User: My target is a bacterial carboxymuconolactone decarboxylase family protein: MYQSEFCDVSYNEELNIAFVKWKQFCRGDAYRNPLRYALEIMAHSAGCNYCADTRQGFENEDADTEWVFNTFLPQAAKTTCRKIFFIIDADNALKDELEGQAAEMGKLFEVHYCFGLEEVKQILGH

The starting design is an 89-residue minibinder: SLSPFAEIFGGDGFFFDRFREALAEAHGISPDEVEFTEEDDRIFDALLDARLDYLEDPSLEQIFLDAMELAAAGASEEEIAEALREALQ

Predicted complex (target, then binder):
């Protein structure tokens, strides 16, 4: 488990997901370290997928977006992770940013946008 | 947590925790005070990437943990790469 003022990272055993919950704006290591923890969760649990709760999220700085695409996503692809879930609000200001990135992520992963963990659970067949 | 994941790894087996603790020891500060330099970030991400190539062999985990500790102690990238090459042969 990883906890900071910016992010909580946990393993959801029922759903077998690395669950990243964003709490407020951050950048650099405050942003990247939670994702490094999530990678290790996915590396150590067979069949583990990834879920980010972005309802308290923020627009990333360009350097962090580049790191996600050059490091995080390729590393996640080396795990057994196959599905990426984003939990969003219906009025989510981040929707354009997430949709703009979805085509590239879709080359490696099955990407889902959800309004809560119940929808994630349904998609995973639980 | 009582999850099988938590039991297997004990929380202190993650590369991130081990690298952070090794940096703290090398600098004489608490782990909570550690800030990664750009070089620390690059080395950590490179070592994790290499570990993921051997993900199905858990016996190799200690080799990569030892490499993290070498890096935190100030070893050059060449020294780290040589240590990994020797250990993985």
């Amino acid at each position: 488990m990883y906890q900071s003022e910016f992010c909580d990272v946990s393993y959801n055993e029922e759903l077998n997901i690395a669950f990243v919950k964003w709490k407020q704006f951050c950048r650099g290591d405050a942003y990247r370290n939670p994702l490094r923890y999530a990678l290790e969760i996915m590396a150590h649990s067979a069949g583990c997928n990834y879920c980010a709760d972005t309802r308290q999220g923020f627009e990333n700085e360009d350097a962090d977006t580049e790191w996600v695409f050059n490091t995080f996503l390729p590393q996640a692809a080396k795990t057994t992770c196959r599905k990426i879930f984003f939990i969003i609000d219906a009025d989510n200001a981040l929707k354009d940013e997430l949709e703009g990135q979805a085509a590239e992520m879709g080359k490696l992963f099955e990407v889902h946008y959800c309004f809560g963990l119940e929808e994630v659970k349904q998609i995973l067949g639980h | 947590s009582l999850s099988p994941f938590a039991e297997i790894f004990g929380g202190d087996g993650f590369f991130f925790d081990r690298f952070r603790e090794a940096l703290a020891e090398a600098h004489g500060i608490s782990p909570d005070e550690v800030e990664f330099t750009e070089e620390d970030d690059r080395i950590f991400d490179a070592l994790l990437d290499a570990r993921l190539d051997y993900l199905e062999d858990p016996s190799l985990e200690q080799i990569f943990l030892d490499a993290m500790e070498l890096a935190a102690a100030g070893a050059s990238e060449e020294e780290i790469a040589e240590a990994l090459r020797e250990a993985l042969q």

How does it sit on the target?

Advisor: Binder Phe5, Phe9, Phe14 and Phe16 cover a target patch that includes Tyr37, Glu40, Ile41 and His44. Along the binder's third helix, aspartates pair with target Arg36 and Lys78, while leucines rest against target Leu39, Ala43 and Gln75. All structures and outcomes here are predictions, with no binding measurements behind them.

User: What happens with the binder mutant p.Phe16Ser + p.Asp49Ile?

Advisor: Phe16 lies against target Tyr2, Asn33 and Tyr37, and Asp49 forms a salt bridge with target Lys78. The pair is predicted to be strongly deleterious. No reliable pose emerges, so lost packing and charge pairing are only plausible causes.

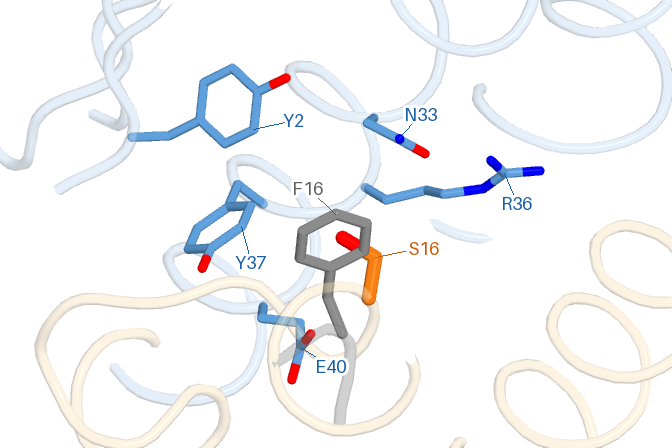
Binder p.Phe16Ser is overlaid on the earlier pose, old side chain gray and new orange, with target Tyr2, Asn33, Arg36, Tyr37 and Glu40 blue. Here and below, any dashes link polar atoms that lie close in one sampled model; the text follows the consensus of the predictions, so the two can differ.

User: And p.Pro4Gly + p.Phe15Ile?

Advisor: Pro4, in the first helix, has no lasting contact; Phe15, in the second, hydrogen-bonds to target Glu40 through its backbone. Computed binding goes down. Ile15 keeps that bond and Gly4 stays unengaged, so their contacts do not explain the drop.

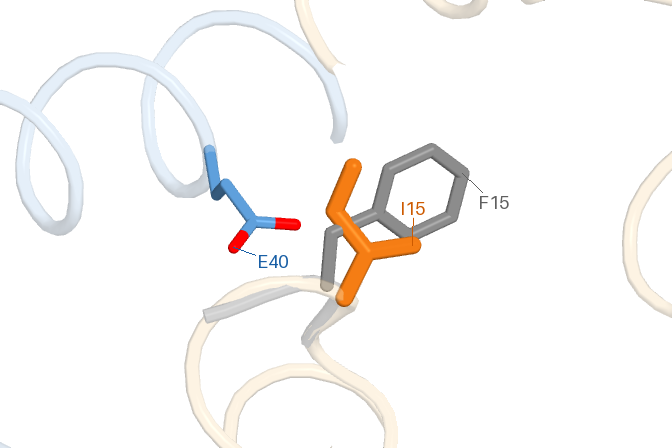
Binder p.Phe15Ile is shown beside target Glu40.

User: What about p.Phe15Arg + p.Asp53Thr?

Advisor: Phe15 has its backbone bond, and Asp53, in the third helix, pairs with target Lys78. This mutant comes out far behind the start in the prediction. The binder shifts, Arg15 touches target Glu40 without the bond, and Thr53 loses the salt bridge. Either loss could matter.

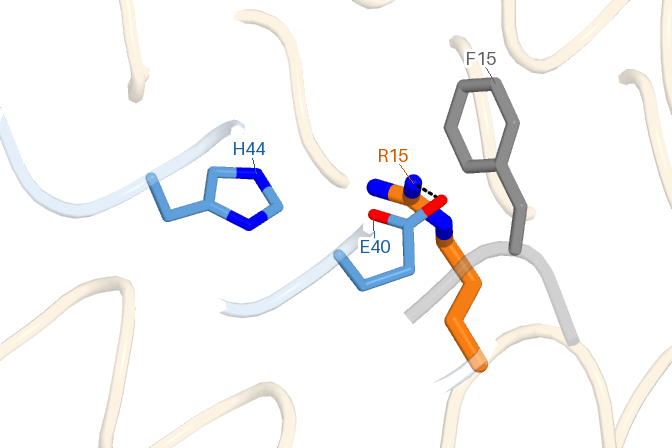
Binder p.Phe15Arg appears with target Glu40 and His44.

User: How does p.Glu35His + p.Asp41Lys fare?

Advisor: Glu35 is a loop residue with no regular partner, while Asp41 pairs with target Arg36 but sits near the like-charged target Asp29. The mutant scores below the start. Lys41 bridges to Asp29 instead, suggesting that pairing with Arg36 may be worth more than relieving the repulsion.

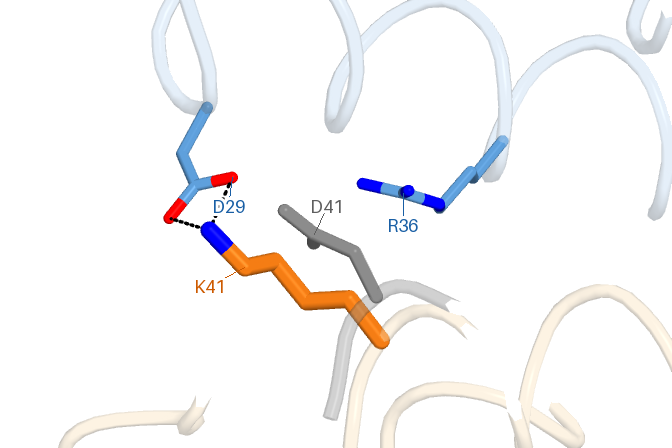
Binder p.Asp41Lys is drawn with target Asp29 and Arg36.

User: What does p.Asp12Pro + p.Leu48Phe do?

Advisor: Loop residue Asp12 has no stable contact, and Leu48, in the third helix, touches target Leu39. The pair is predicted to be beneficial and becomes the current lead. Phe48 reaches both target Leu39 and Glu40, while Pro12 has no consistent partner in this pose. The larger ring may fill the space better, and proline may stiffen the loop.

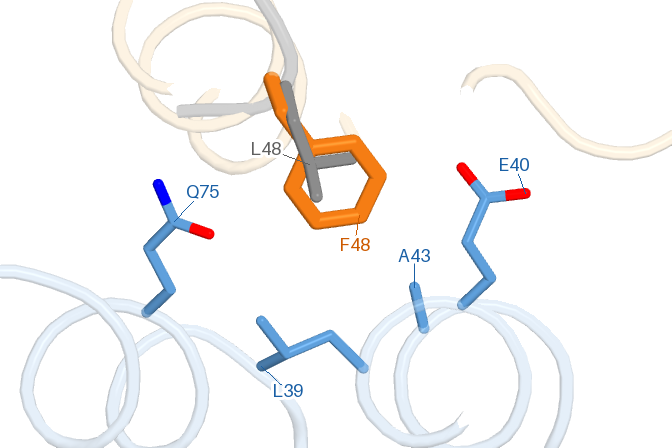
Binder p.Leu48Phe is shown among target Leu39, Glu40, Ala43 and Gln75.

User: And p.Phe16Leu + p.Phe44Tyr on that lead?

Advisor: Phe16 touches target Asn33, Arg36 and Tyr37, and Phe44 also leans on that arginine. Computed binding goes up, so both swaps stay. Leu16 keeps Asn33 and Arg36 and makes a backbone bond to target Glu40, while Tyr44 retains Arg36. The binder resettles, bringing its Ser3 and Phe5 to target His44 and its Pro12 to Glu40, which may explain the gain.

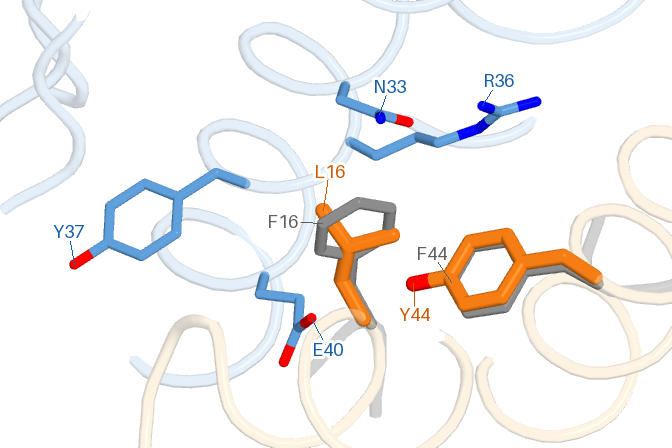
Binder p.Phe16Leu + p.Phe44Tyr appears with target Asn33, Arg36, Tyr37 and Glu40.

User: What about p.Phe15Asp + p.Phe36Leu?

Advisor: Phe15 bonds to target Glu40, and loop residue Phe36 lies against target Asp29 and Arg36. The mutant scores below the current lead. The pose moves and both positions lose their contacts, possibly because Asp15 and target Glu40 repel each other.

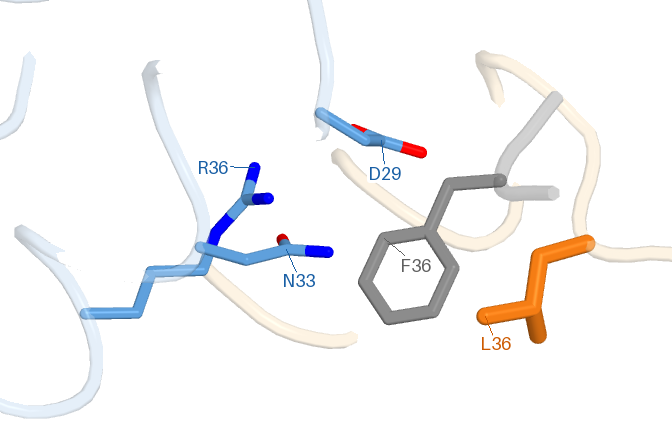
Binder p.Phe36Leu is drawn with target Asp29, Asn33 and Arg36.

User: And p.Phe14His + p.Phe36Leu?

Advisor: The backbones of Phe14 and Phe36 bond to target Glu40 and Asp29, respectively. This pair is predicted to be neutral, and the lead stands. His14 only grazes Glu40, and Leu36 keeps its bond but loses its packing. Since Leu36 is tolerated here, Asp15 looks the likelier problem in the previous mutant.

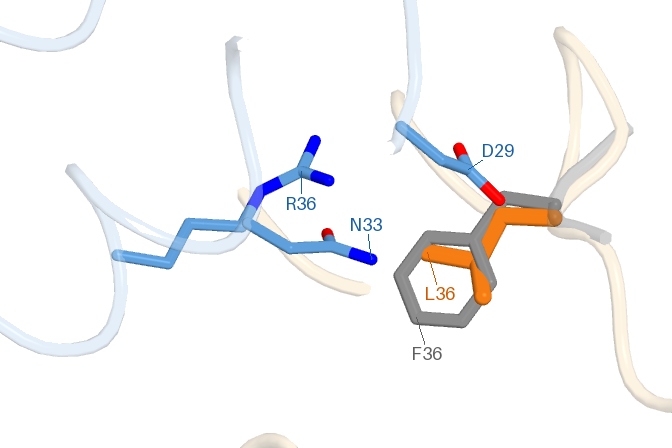
Binder p.Phe36Leu is shown in this mutant with target Asp29, Asn33 and Arg36.

User: How about p.Ser3Pro + p.Pro12Arg + p.Asp45Ser?

Advisor: Ser3 bonds to the backbone of target His44, and Pro12 nestles against target Glu40, Ile41 and His44. Asp45 engages target Arg36, Trp67, Thr71 and Gln75. Computed binding goes down sharply, and the binder cannot be placed with confidence. Losing the well-connected Asp45 carboxylate is a likely cause, but the swaps cannot be separated.

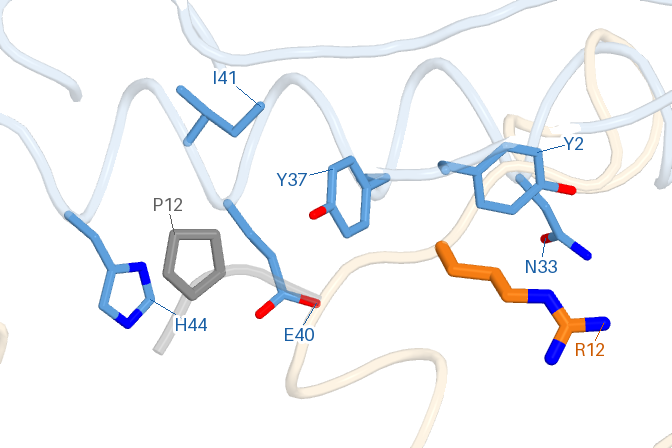
Binder p.Pro12Arg is overlaid on the earlier pose, with target Tyr37, Glu40, Ile41 and His44.

User: What comes of p.Phe5Leu + p.Leu52Tyr + p.Asp53Asn?

Advisor: Phe5 touches target His44, Leu52 rests on target Gln75 and Lys78, and Asp53 pairs with that lysine. The combination is predicted to be harmful. Tyr52 reaches target Ala43, Lys78 and Thr79, but Leu5 and Asn53 disengage. The added packing may not make up for the missing salt bridge.

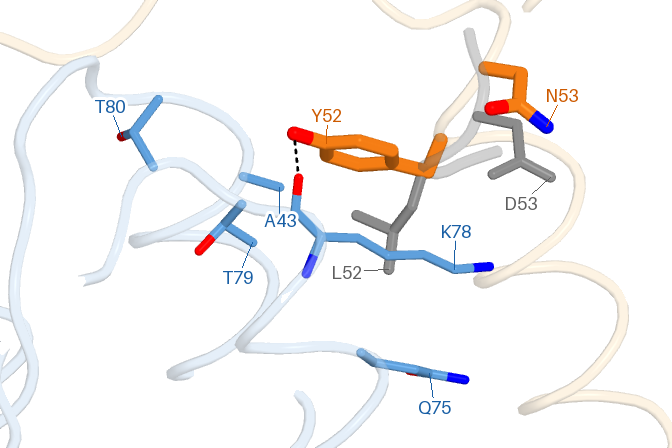
Binder p.Leu52Tyr + p.Asp53Asn appears with target Ala43, Gln75, Lys78, Thr79 and Thr80.

User: And p.Phe14Ala + p.His27Lys?

Advisor: Both sit in the second helix, where Phe14 bonds to target Glu40 through its backbone and His27 has no regular partner. The mutant comes out ahead in the prediction and becomes the current lead. Ala14 keeps the bond and Lys27 stays unengaged. The ring seems dispensable, though the contacts leave the gain unexplained.

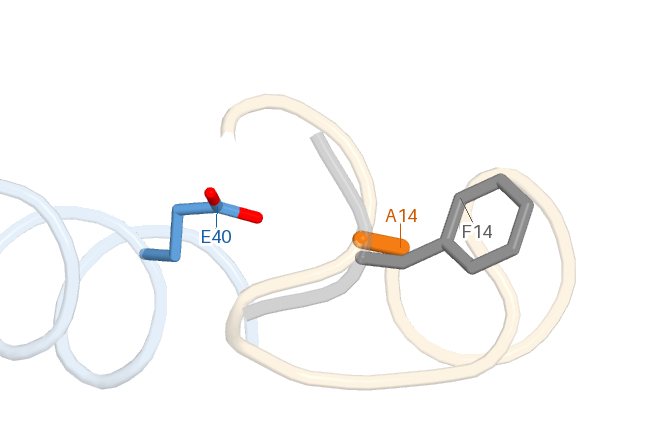
Binder p.Phe14Ala is shown beside target Glu40.

User: What about p.Ser3Glu + p.Ala6Leu + p.Tyr44Asp?

Advisor: Ser3 bonds to target His44, Ala6 brushes it, and Tyr44 lies against target Arg36. This scores far below the current lead. Glu3 and Leu6 make no lasting contact, Asp44 hardly reaches Arg36, and binder Ala14 and Phe15 lose their bonds to target Glu40. An aromatic face at position 44 may suit the arginine better than a short acid does.

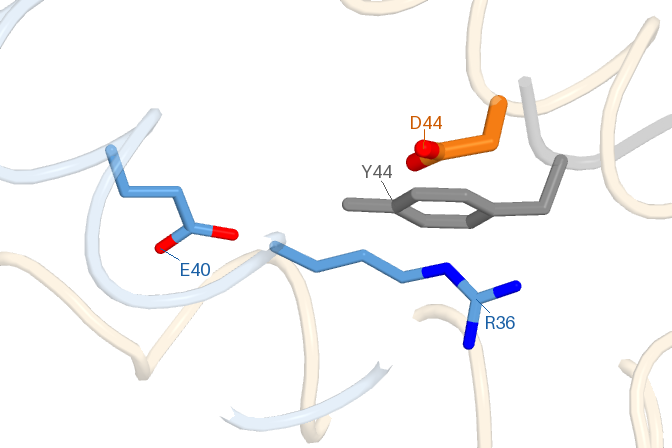
Binder p.Tyr44Asp is drawn with target Arg36 and Glu40.

User: How does p.Phe5Leu + p.Asp49Ser + p.Arg51Tyr do?

Advisor: Phe5 skims target Ala43, Asp49 pairs with target Lys78, and Arg51 has no stable contact. The set is predicted to be helpful and is carried forward. Ser49 gives up the salt bridge but hydrogen-bonds to target Gln75, and binder Asp53 now also packs against Lys78. A small hydroxyl may fit well here, though Leu5 and Tyr51 could contribute without holding the target.

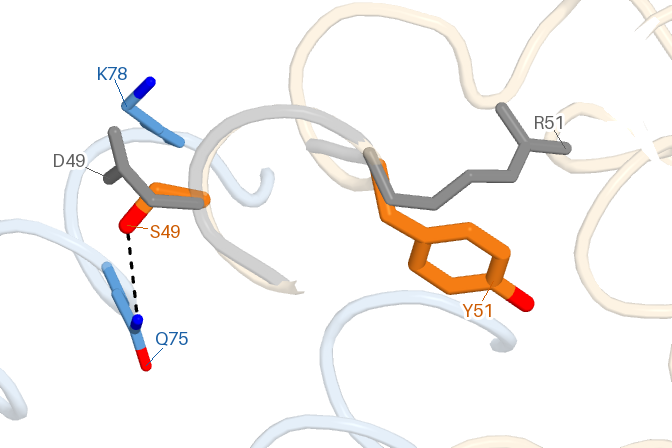
Binder p.Asp49Ser + p.Arg51Tyr appears with target Gln75 and Lys78.

User: And p.Ser3Thr + p.Ala14Glu?

Advisor: Ser3 now bonds to the backbone of target Ala43, and Ala14's backbone bonds to target Glu40. The mutant comes out behind in the prediction. Thr3 loses its bond, while Glu14 keeps its own but puts another acid near Glu40. Either could be the cost.

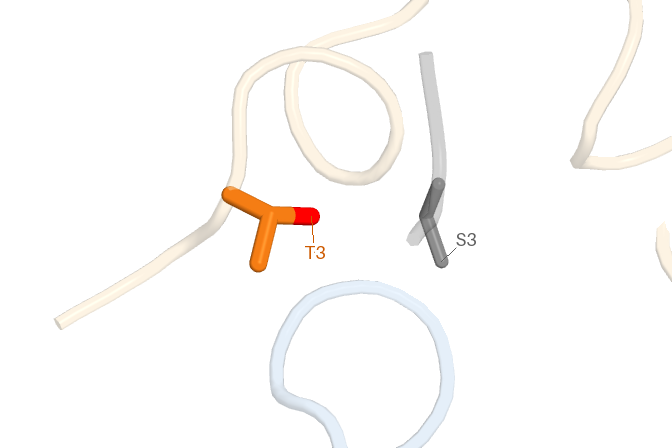
Binder p.Ser3Thr is shown with the old binder overlaid on the new pose and no target residue near enough to draw.

User: What happens with p.Phe15Lys + p.Ser49Ala?

Advisor: Phe15 bonds to target Glu40, and Ser49 to target Gln75 and Lys78. Computed binding goes down steeply, even though Lys15 adds a salt bridge to Glu40. Ala49 loses the Gln75 bond, and binder Ser3 and Pro12 shed contacts. The missing hydroxyl may matter, or Phe15's ring may support the binder's own shape.

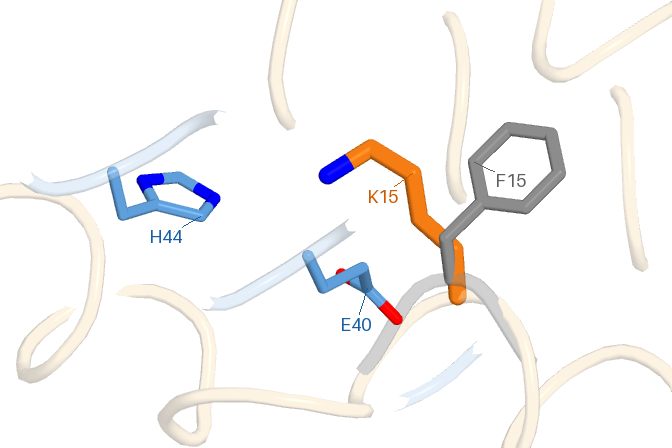
Binder p.Phe15Lys is drawn with target Glu40 and His44.

User: How about p.Ser1Asn + p.Pro12Tyr + p.Glu35Ser?

Advisor: Ser1 has no regular partner, Pro12 fits against target Tyr37, Glu40, Ile41 and His44, and Glu35 grazes target Asp29. The mutant is predicted to be deleterious. Tyr12 trades His44 for a hydrogen bond to target Ser45, and binder Ser3 loses its bond, while contacts at positions 1 and 35 are unchanged. Compact proline probably suits this patch better.

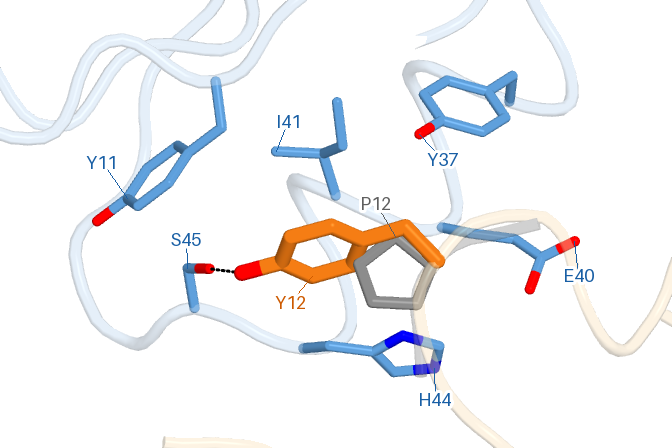
Binder p.Pro12Tyr appears with target Tyr11, Tyr37, Glu40, Ile41, His44 and Ser45.

User: Which design is best overall?

Advisor: It is the current lead, carrying p.Phe5Leu + p.Asp12Pro + p.Phe14Ala + p.Phe16Leu + p.His27Lys + p.Phe44Tyr + p.Leu48Phe + p.Asp49Ser + p.Arg51Tyr. It comes out far ahead of the start in the prediction, with a confidently modelled interface.

Its sequence is: SLSPLAEIFGGPGAFLDRFREALAEAKGISPDEVEFTEEDDRIYDALFSAYLDYLEDPSLEQIFLDAMELAAAGASEEEIAEALREALQ

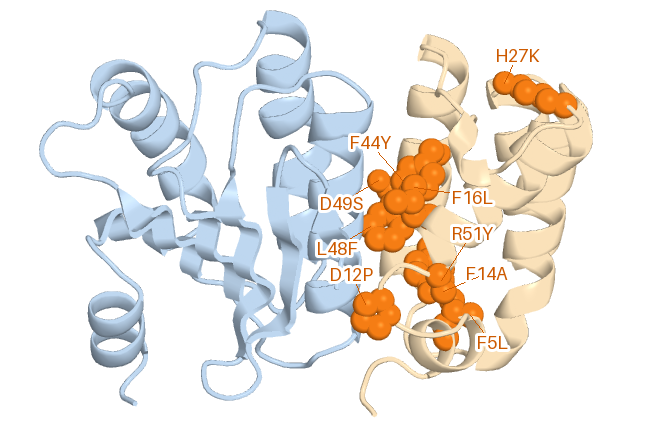
The whole final complex shows the target in pale blue and the binder in pale orange, with side chains changed from the start as orange spheres.

User: So what does this target want from a binder?

Advisor: The predictions favor a binder whose backbone at positions 13 to 16 hydrogen-bonds to target Glu40, flanked by a compact Pro12 and a hydrophobic Leu16. On the third helix they favor acids at 41, 45 and 53 facing target Arg36 and Lys78, an aromatic ring at 44 against that arginine, another at 48 over target Leu39, and a small hydroxyl at 49 for target Gln75.

They disfavor removing those acids, bulky residues at binder position 12, extra acids near target Glu40, and replacing binder Ser3 or Phe15. Every mutant combines swaps, so these preferences for single positions remain inferences.